The target in this talk is 2-amino-4-hydroxy-6-hydroxymethyldihydropteridine pyrophosphokinase from Bacteroidota, an enzyme of folate biosynthesis. The chain we worked with may be only one domain of the full protein.

Target sequence: MNRLFLITGGNIGDRKKNLETAAALIQKQIGKIIRLSAMYETEAWGITNQPAFYNQVLEIDTLLSAREVLHLILKIEEEMGRKRTIKNAARIIDIDILFFNNEIINEQNLIIPHPEIANRRFVLLPLLELDPTKLHPVLNKSIRELLAETKDKLKAIPVQTAATSDQSTSK

The binder was a minibinder of 73 residues.

Starting binder sequence: QSAKTRLERLQREIRELRRLISRDAKAFAKRYKEILKEIDEIANENPDDKEVQAALGEIEFELYDIYREFKRQ

Here is the predicted structure of the unmutated complex.
Amino acid sequence: MNRLFLITGGNIGDRKKNLETAAALIQKQIGKIIRLSAMYETEAWGITNQPAFYNQVLEIDTLLSAREVLHLILKIEEEMGRKRTIKNAARIIDIDILFFNNEIINEQNLIIPHPEIANRRFVLLPLLELDPTKLHPVLNKSIRELLAETKDKLKAIPVQTAATSDQSTSK
Amino acid sequence: QSAKTRLERLQREIRELRRLISRDAKAFAKRYKEILKEIDEIANENPDDKEVQAALGEIEFELYDIYREFKRQ
């Protein structure tokens, strides 16, 4: 059993529904979702005429290898975006691997841990929500330490959506 | 060095990074992280310069597309 952290994101269409659809496909094809972060809204790097992104981190238990996970991620992205890719300016869905166990992988088309983790609040804040003490296997710093050190100024703000019914009823 | 000169160099570094997409994943990862660091330094040194911030945003969006292309190799 492998512990997998994925990030989903998108900035076109119904962003909440798109991330929910991706999460459902991930659970069907890749592995059991153990925890979901809140969805976070972040500006598209200040680019004029680009909608803000929603991002969400998923913690998953999977029997698949990292390379198998990558192939299925690409399949899910293609399924969700297949018909309407006109330009590079907007995304229906992007799915990336943040961590796979404590492995360090630098292979053709596969870099783990994801190179952006330490540099982006939209990655670190949802990770902090799920596992603040997790160590980055290259940097040997916790998510909490990485967030405290990051120089990223782009705000990532939790989206105030209806809580999942399971979380709401359990409280 | 002026912010303009650093931005022009950064744009050249982005073009060189594109050439690494299919050639050397370890070099790609290293160069990608160096570019992110330089972007953050320029942004922090020029916090109120809207032209610099807009140019950095375009570079970050291009960097994002480069990573998408790398992943799909």

Both the structures and the binding outcomes I will describe were computed from predicted interfaces, and none of them has been measured in the laboratory.

The site on the target is a mixed surface. One part is greasy: Leu70 and Leu74 on a helix, Leu110 and Ile111 on a strand, with Trp45, His114 and Pro115 on loops. Around it sit charges of both signs. Glu77, Asp94, Asp96 and Glu116 are acidic, while Arg84, Arg91, Arg120, Lys151 and Lys153 are basic.

The starting binder met this surface with its second and third helices. On helix 2, Phe28 and Ala29 lay against target Ile111, Tyr32 reached Pro115 and Glu116, and Asp40 paired with Arg120. On helix 3, Phe61 and Tyr64 covered Trp45, Phe70 sat over Asn109, Leu110 and Ile111, and Lys71 bridged to Glu77 and Asp96. Each trial changed one or more binder residues and was compared with the best design up to that point, which I will call the parent.

Trial 1 was Lys33Ala, on helix 2. Swapping in Lys33Ala was predicted to leave a stronger binder of the target. The lysine had rested on target Pro115; the alanine made only slight contact with Pro115 and Asn119. Pro115 is nonpolar and offers a positive charge no partner, so a small neutral residue probably suited the spot better. One salt bridge elsewhere, from binder Arg68 to target Asp96, disappeared without undoing the gain. Lys33Ala was carried forward as the new parent.

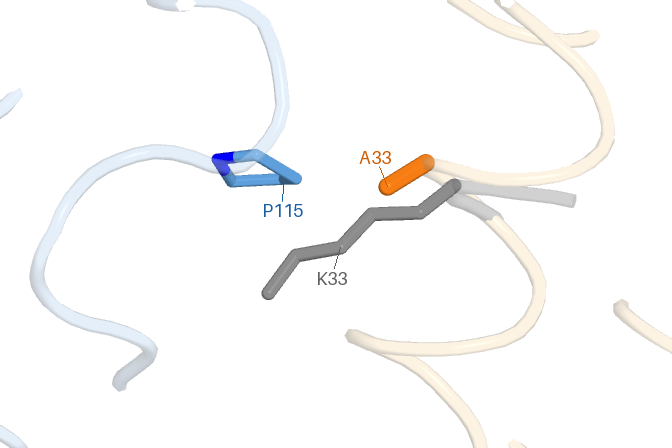
Close-up of Lys33Ala beside target Pro115, with the old side chain in gray, the new one in orange and the target residue in blue. In every panel, a dashed line is a polar contact in that particular model; the text follows the consensus of the predictions, so the two can differ.

Trial 2 was Leu36Ser, one helical turn along from position 32. The Leu36Ser variant's affinity for the target was estimated to be lower than that of the parent. Leucine had packed against target Glu116 and Asn119. Serine kept the contact with Asn119 and gained hydrogen bonds to Glu116 and Arg120. On paper that looks like a fair trade, but the smaller side chain gave up nonpolar surface, which may be what cost it. The parent stayed as it was.

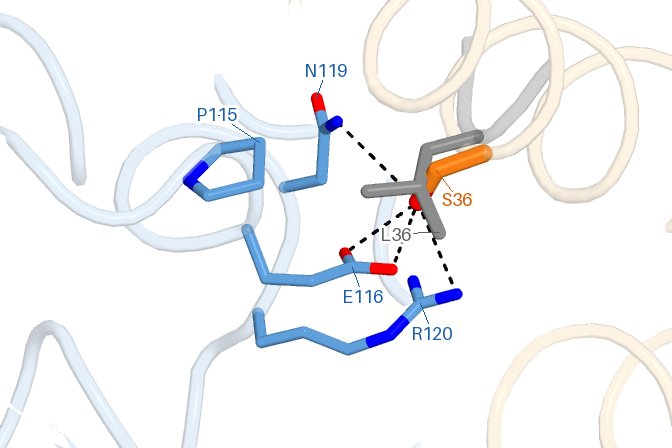
Close-up of Leu36Ser with target Pro115, Glu116, Asn119 and Arg120.

Trial 3 was Asp40Asn, further along helix 2. With Asp40Asn, the binder was predicted to hold the target more firmly. The aspartate had formed a salt bridge with target Arg120 but also sat close to Asp152, a like charge. The asparagine hydrogen-bonded to Arg120 and to the backbone of Asn119, and it packed on Lys151 and Asp152. The likely reason is that removing the negative charge eased the repulsion from Asp152 while polar contact with Arg120 survived. Asp40Asn joined Lys33Ala in the parent.

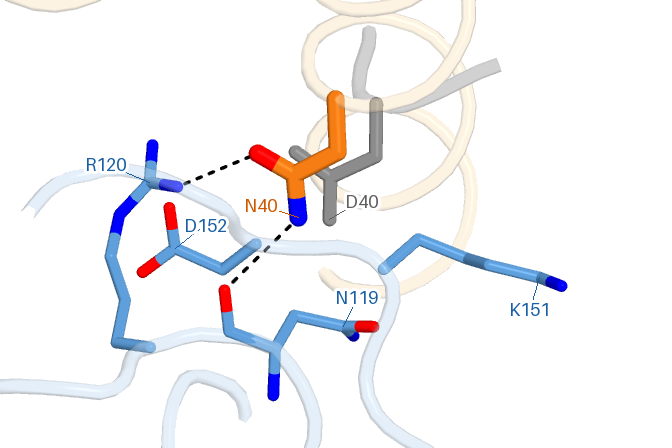
Close-up of Asp40Asn with target Asn119, Arg120, Lys151 and Asp152.

Trial 4 combined Ala29Val + Asn40Ser + Phe70Tyr + Lys71Gly. Swapping in all four was predicted to leave a much weaker binder of the target. The model could not place this variant on the target with any confidence, so there are no new contacts to interpret. What was at stake is clearer. In the parent, Ala29 and Phe70 both touched Ile111, Asn40 hydrogen-bonded near Asn119, and Lys71 held salt bridges to Glu77 and Asp96. Glycine at 71 has no charge to offer those acids, which may have contributed, but the four changes cannot be separated. The parent was kept.

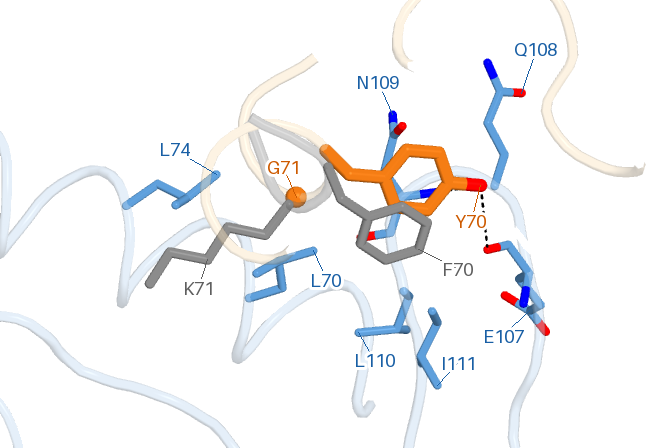
Close-up of Phe70Tyr and Lys71Gly with target Leu70, Leu74, Glu107, Gln108, Asn109, Leu110 and Ile111.

Trial 5 returned to Leu36Ser, now with asparagine at position 40. This time the Leu36Ser variant's affinity was estimated to be close to that of the parent. Serine again hydrogen-bonded to target Glu116 and Arg120 and touched Asn119, while binder Tyr32 lost its hydrogen bond to Glu116. The same substitution had been predicted to weaken the earlier parent, so its effect seems to depend on its surroundings. The contacts do not settle why. The parent did not change.

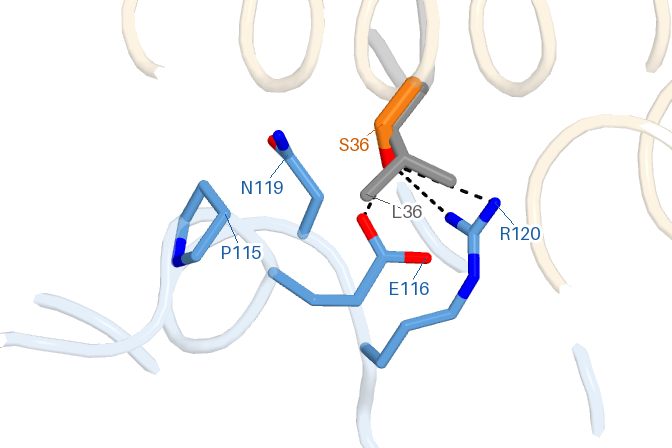
Close-up of Leu36Ser, in the Asn40 background, with target Pro115, Glu116, Asn119 and Arg120.

Trial 6 combined Ala33Asn + Asn44Asp + Gly57Leu + Glu60Phe. With these four, the binder was predicted to hold the target far less firmly. Again the model gave no trustworthy placement. In the parent, Asn44 hydrogen-bonded to the backbone of Lys151 and packed on Lys153, Gly57 sat lightly near Trp45 and Ile47, and Glu60 contacted Trp45 and paired with Arg120. Phenylalanine at 60 cannot replace that charge pairing, a plausible part of the loss, though no single change can be blamed. The parent stood.

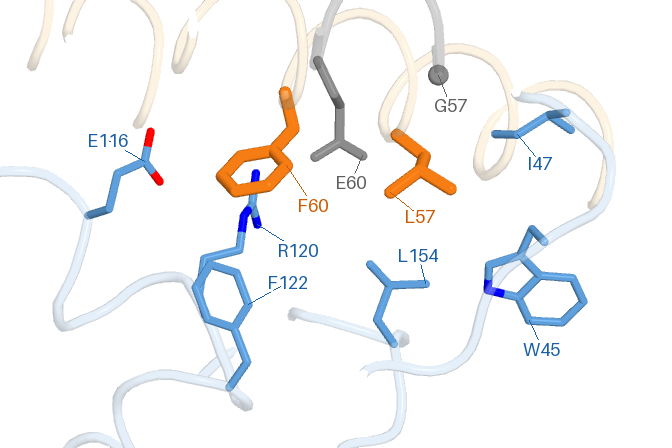
Close-up of Glu60Phe and Gly57Leu with target Trp45, Ile47, Glu116, Arg120, Phe122 and Leu154.

Trial 7 was Ala29Gly, on the face of helix 2 that looks at Ile111. Swapping in Ala29Gly was predicted to leave an equally good binder of the target. Alanine had packed on Ile111; glycine only grazed Ile111 and Pro115. Losing one methyl group is a small change, which fits the small effect. The parent remained in place.

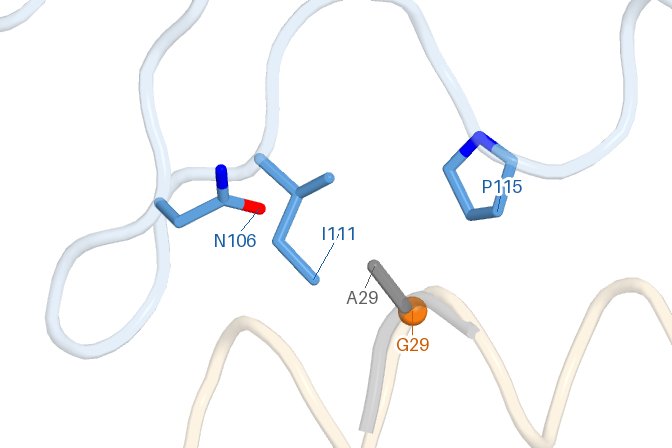
Close-up of Ala29Gly with target Asn106, Ile111 and Pro115.

Trial 8 was Ala29Leu, at the same position. The Ala29Leu variant's affinity was estimated to be far lower than that of the parent. Leucine did pack on Ile111 and Pro115, more contact than alanine had made. Yet binder Ala25 and Lys26 both lost their packing on target Asn106, and the backbone hydrogen bond from Ala33 to Asn119 went too. The inference is that the larger side chain crowded the helix away from its neighbors. The parent was retained.

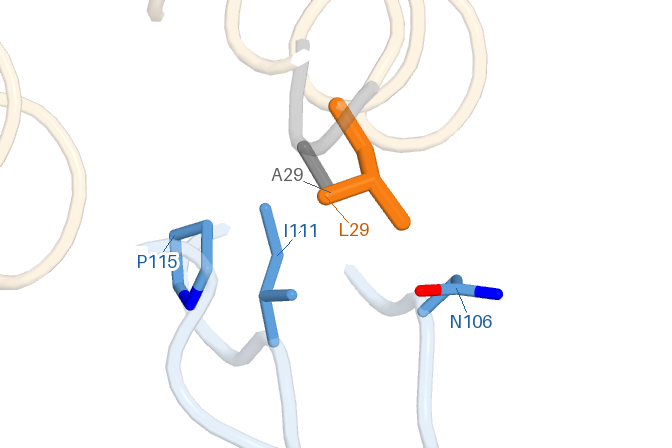
Close-up of Ala29Leu with target Asn106, Ile111 and Pro115.

Trial 9 combined Ala29Gly + Ala54Met + Glu60Asp + Tyr67Trp. With these four, the binder was predicted to hold the target more firmly. Methionine at 54, where alanine had made no steady contact, packed on target Gly46. Aspartate at 60 kept the salt bridge to Arg120 and the packing on Trp45, but not the hydrogen bond to Trp45. Tryptophan at 67 kept tyrosine's contacts with His114 and Pro115, added packing on Ile111, and hydrogen-bonded to Asp96 and His114. Ala29Gly alone had made little difference, so the gain probably involved the other changes, and the broad aromatic surface of tryptophan is a reasonable candidate. No trial isolated it, however. All four substitutions entered the parent.

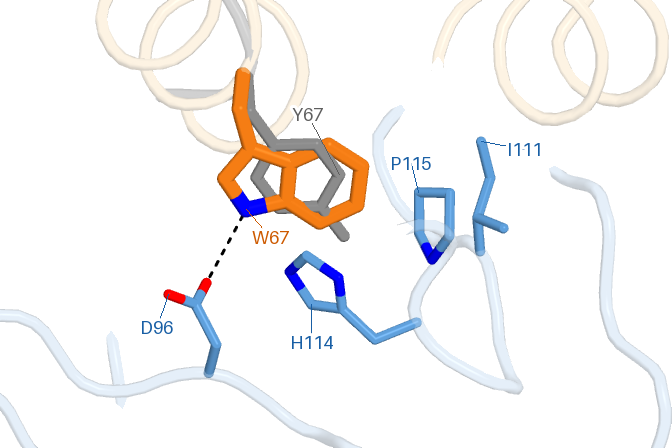
Close-up of Tyr67Trp with target Asp96, Ile111, His114 and Pro115.

Trial 10 was Arg72Gln, near the end of helix 3. Swapping in Arg72Gln was predicted to leave an equally good binder of the target. The arginine had paired with target Glu77 but also sat near Arg84, a like charge. Glutamine barely met Leu74. Losing an attraction and a repulsion together may have roughly balanced out. The parent was unchanged.

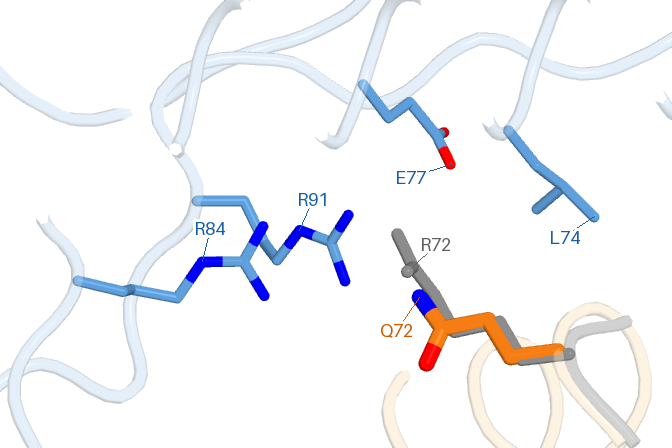
Close-up of Arg72Gln with target Leu74, Glu77, Arg84 and Arg91.

Trial 11 was Phe70Gln. The Phe70Gln variant's affinity was estimated to be close to that of the parent. Phenylalanine had packed on Asn109, Leu110 and Ile111; glutamine kept Asn109 and Ile111. Its polar end may tolerate this partly polar edge of the site. The parent carried on.

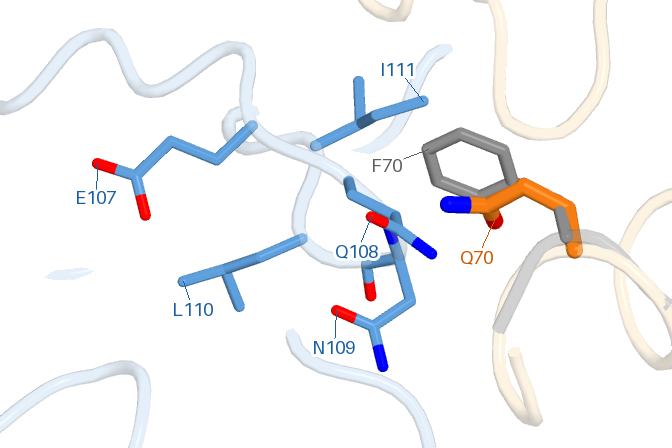
Close-up of Phe70Gln with target Glu107, Gln108, Asn109, Leu110 and Ile111.

Trial 12 was Arg68Ala. With Arg68Ala, the binder was predicted to hold the target just as firmly. The arginine had a salt bridge to Asp94, but stood close to target Arg84 and Arg91. Alanine touched nothing steadily. As at position 72, a lost attraction was perhaps offset by relief from like charges. The parent was not replaced.

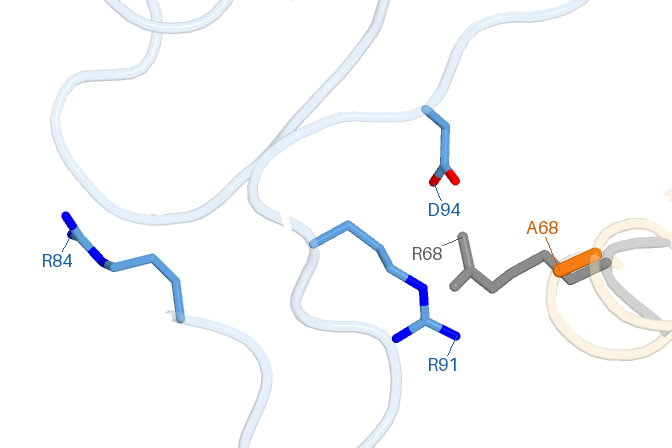
Close-up of Arg68Ala with target Arg84, Arg91 and Asp94.

Trial 13 was Ala33Ile. Swapping in Ala33Ile was predicted to leave an equally good binder of the target. Isoleucine packed on Pro115, where alanine had made only light contact. Both are neutral and nonpolar, so the spot seems to accept either. The parent kept its alanine.

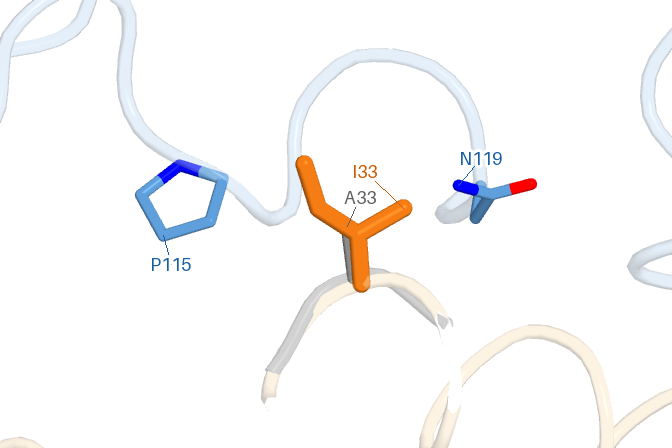
Close-up of Ala33Ile with target Pro115 and Asn119.

Trial 14 combined Lys26Glu + Tyr32Val + Leu36Val + Tyr64Met. This variant's affinity was estimated to be close to that of the parent. Glutamate at 26 still packed on Asn106, and valine at 36 kept leucine's contacts with Glu116, Asn119 and Arg120. Valine at 32 held its packing on Pro115 and Glu116 but lost tyrosine's hydrogen bond to Glu116. Methionine at 64 left Arg91 and Asp94 and packed on target Phe53 instead. The contacts do not show how these changes balanced. The parent held its place.

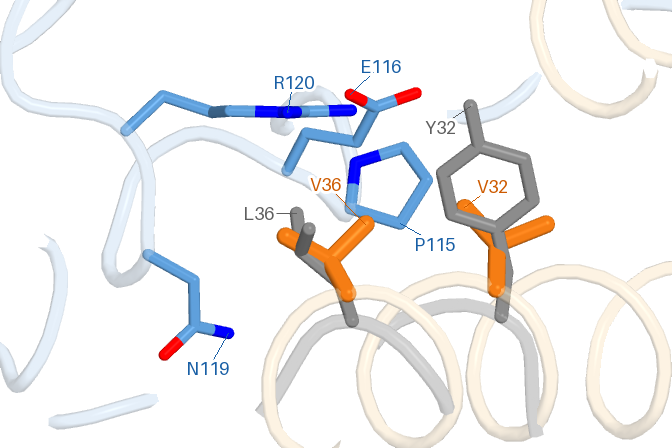
Close-up of Leu36Val and Tyr32Val with target Pro115, Glu116, Asn119 and Arg120.

Trial 15 was Phe28Leu. With Phe28Leu, the binder was predicted to hold the target just as firmly. Phenylalanine had packed on Ile111, and leucine touched it more lightly. Meanwhile binder Ala25 gained packing on Ile111, and the backbone of Ala33 regained its hydrogen bond to Asn119, which may have compensated. The parent again stayed.

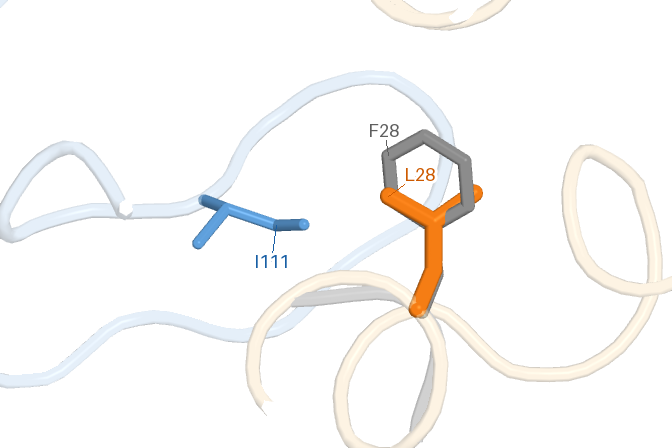
Close-up of Phe28Leu with target Ile111.

That left the design from trial 9 as the overall best, predicted to bind far better than the starting binder. It carried Ala29Gly, Lys33Ala, Asp40Asn, Ala54Met, Glu60Asp and Tyr67Trp.

Final binder sequence: QSAKTRLERLQREIRELRRLISRDAKAFGKRYAEILKEINEIANENPDDKEVQMALGEIDFELYDIWREFKRQ

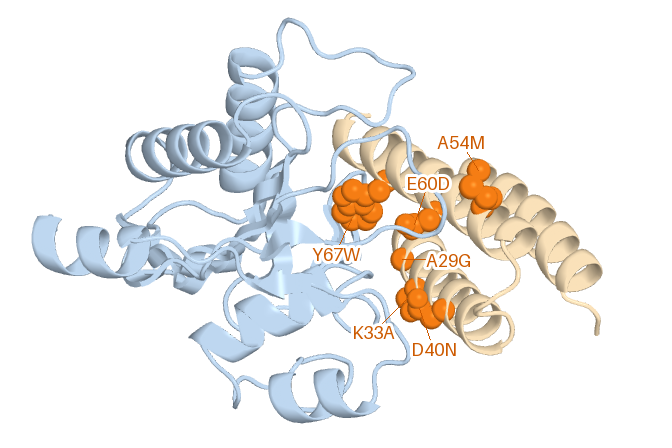
The whole final complex, with the target in pale blue, the binder in pale orange, and the side chains that differ from the start as orange spheres.

So what does this target want from a binder? On helix 2, the predictions favored a small residue at position 29, facing Ile111: alanine and glycine were about equal, and leucine was much worse. Position 33, by Pro115, favored a neutral nonpolar residue over lysine. Position 40 favored asparagine, which reaches Asn119 and Arg120 without bringing a negative charge up to Asp152. Position 36 is less certain, since serine looked worse in one background and equal in another; leucine is the cautious choice.

On helix 3, tryptophan at 67, methionine at 54 and an acid at 60 facing Arg120 all belong to the best design, though their separate shares are unknown. Lys71 meets Glu77 and Asp96 and is worth keeping, but its loss was tested only alongside other changes. Positions 28, 68, 70 and 72 each tolerated the one single substitution tried there, so they look like places with some freedom. What the predictions advise against is bulk at 29, an unpartnered charge at 33, and a negative charge at 40.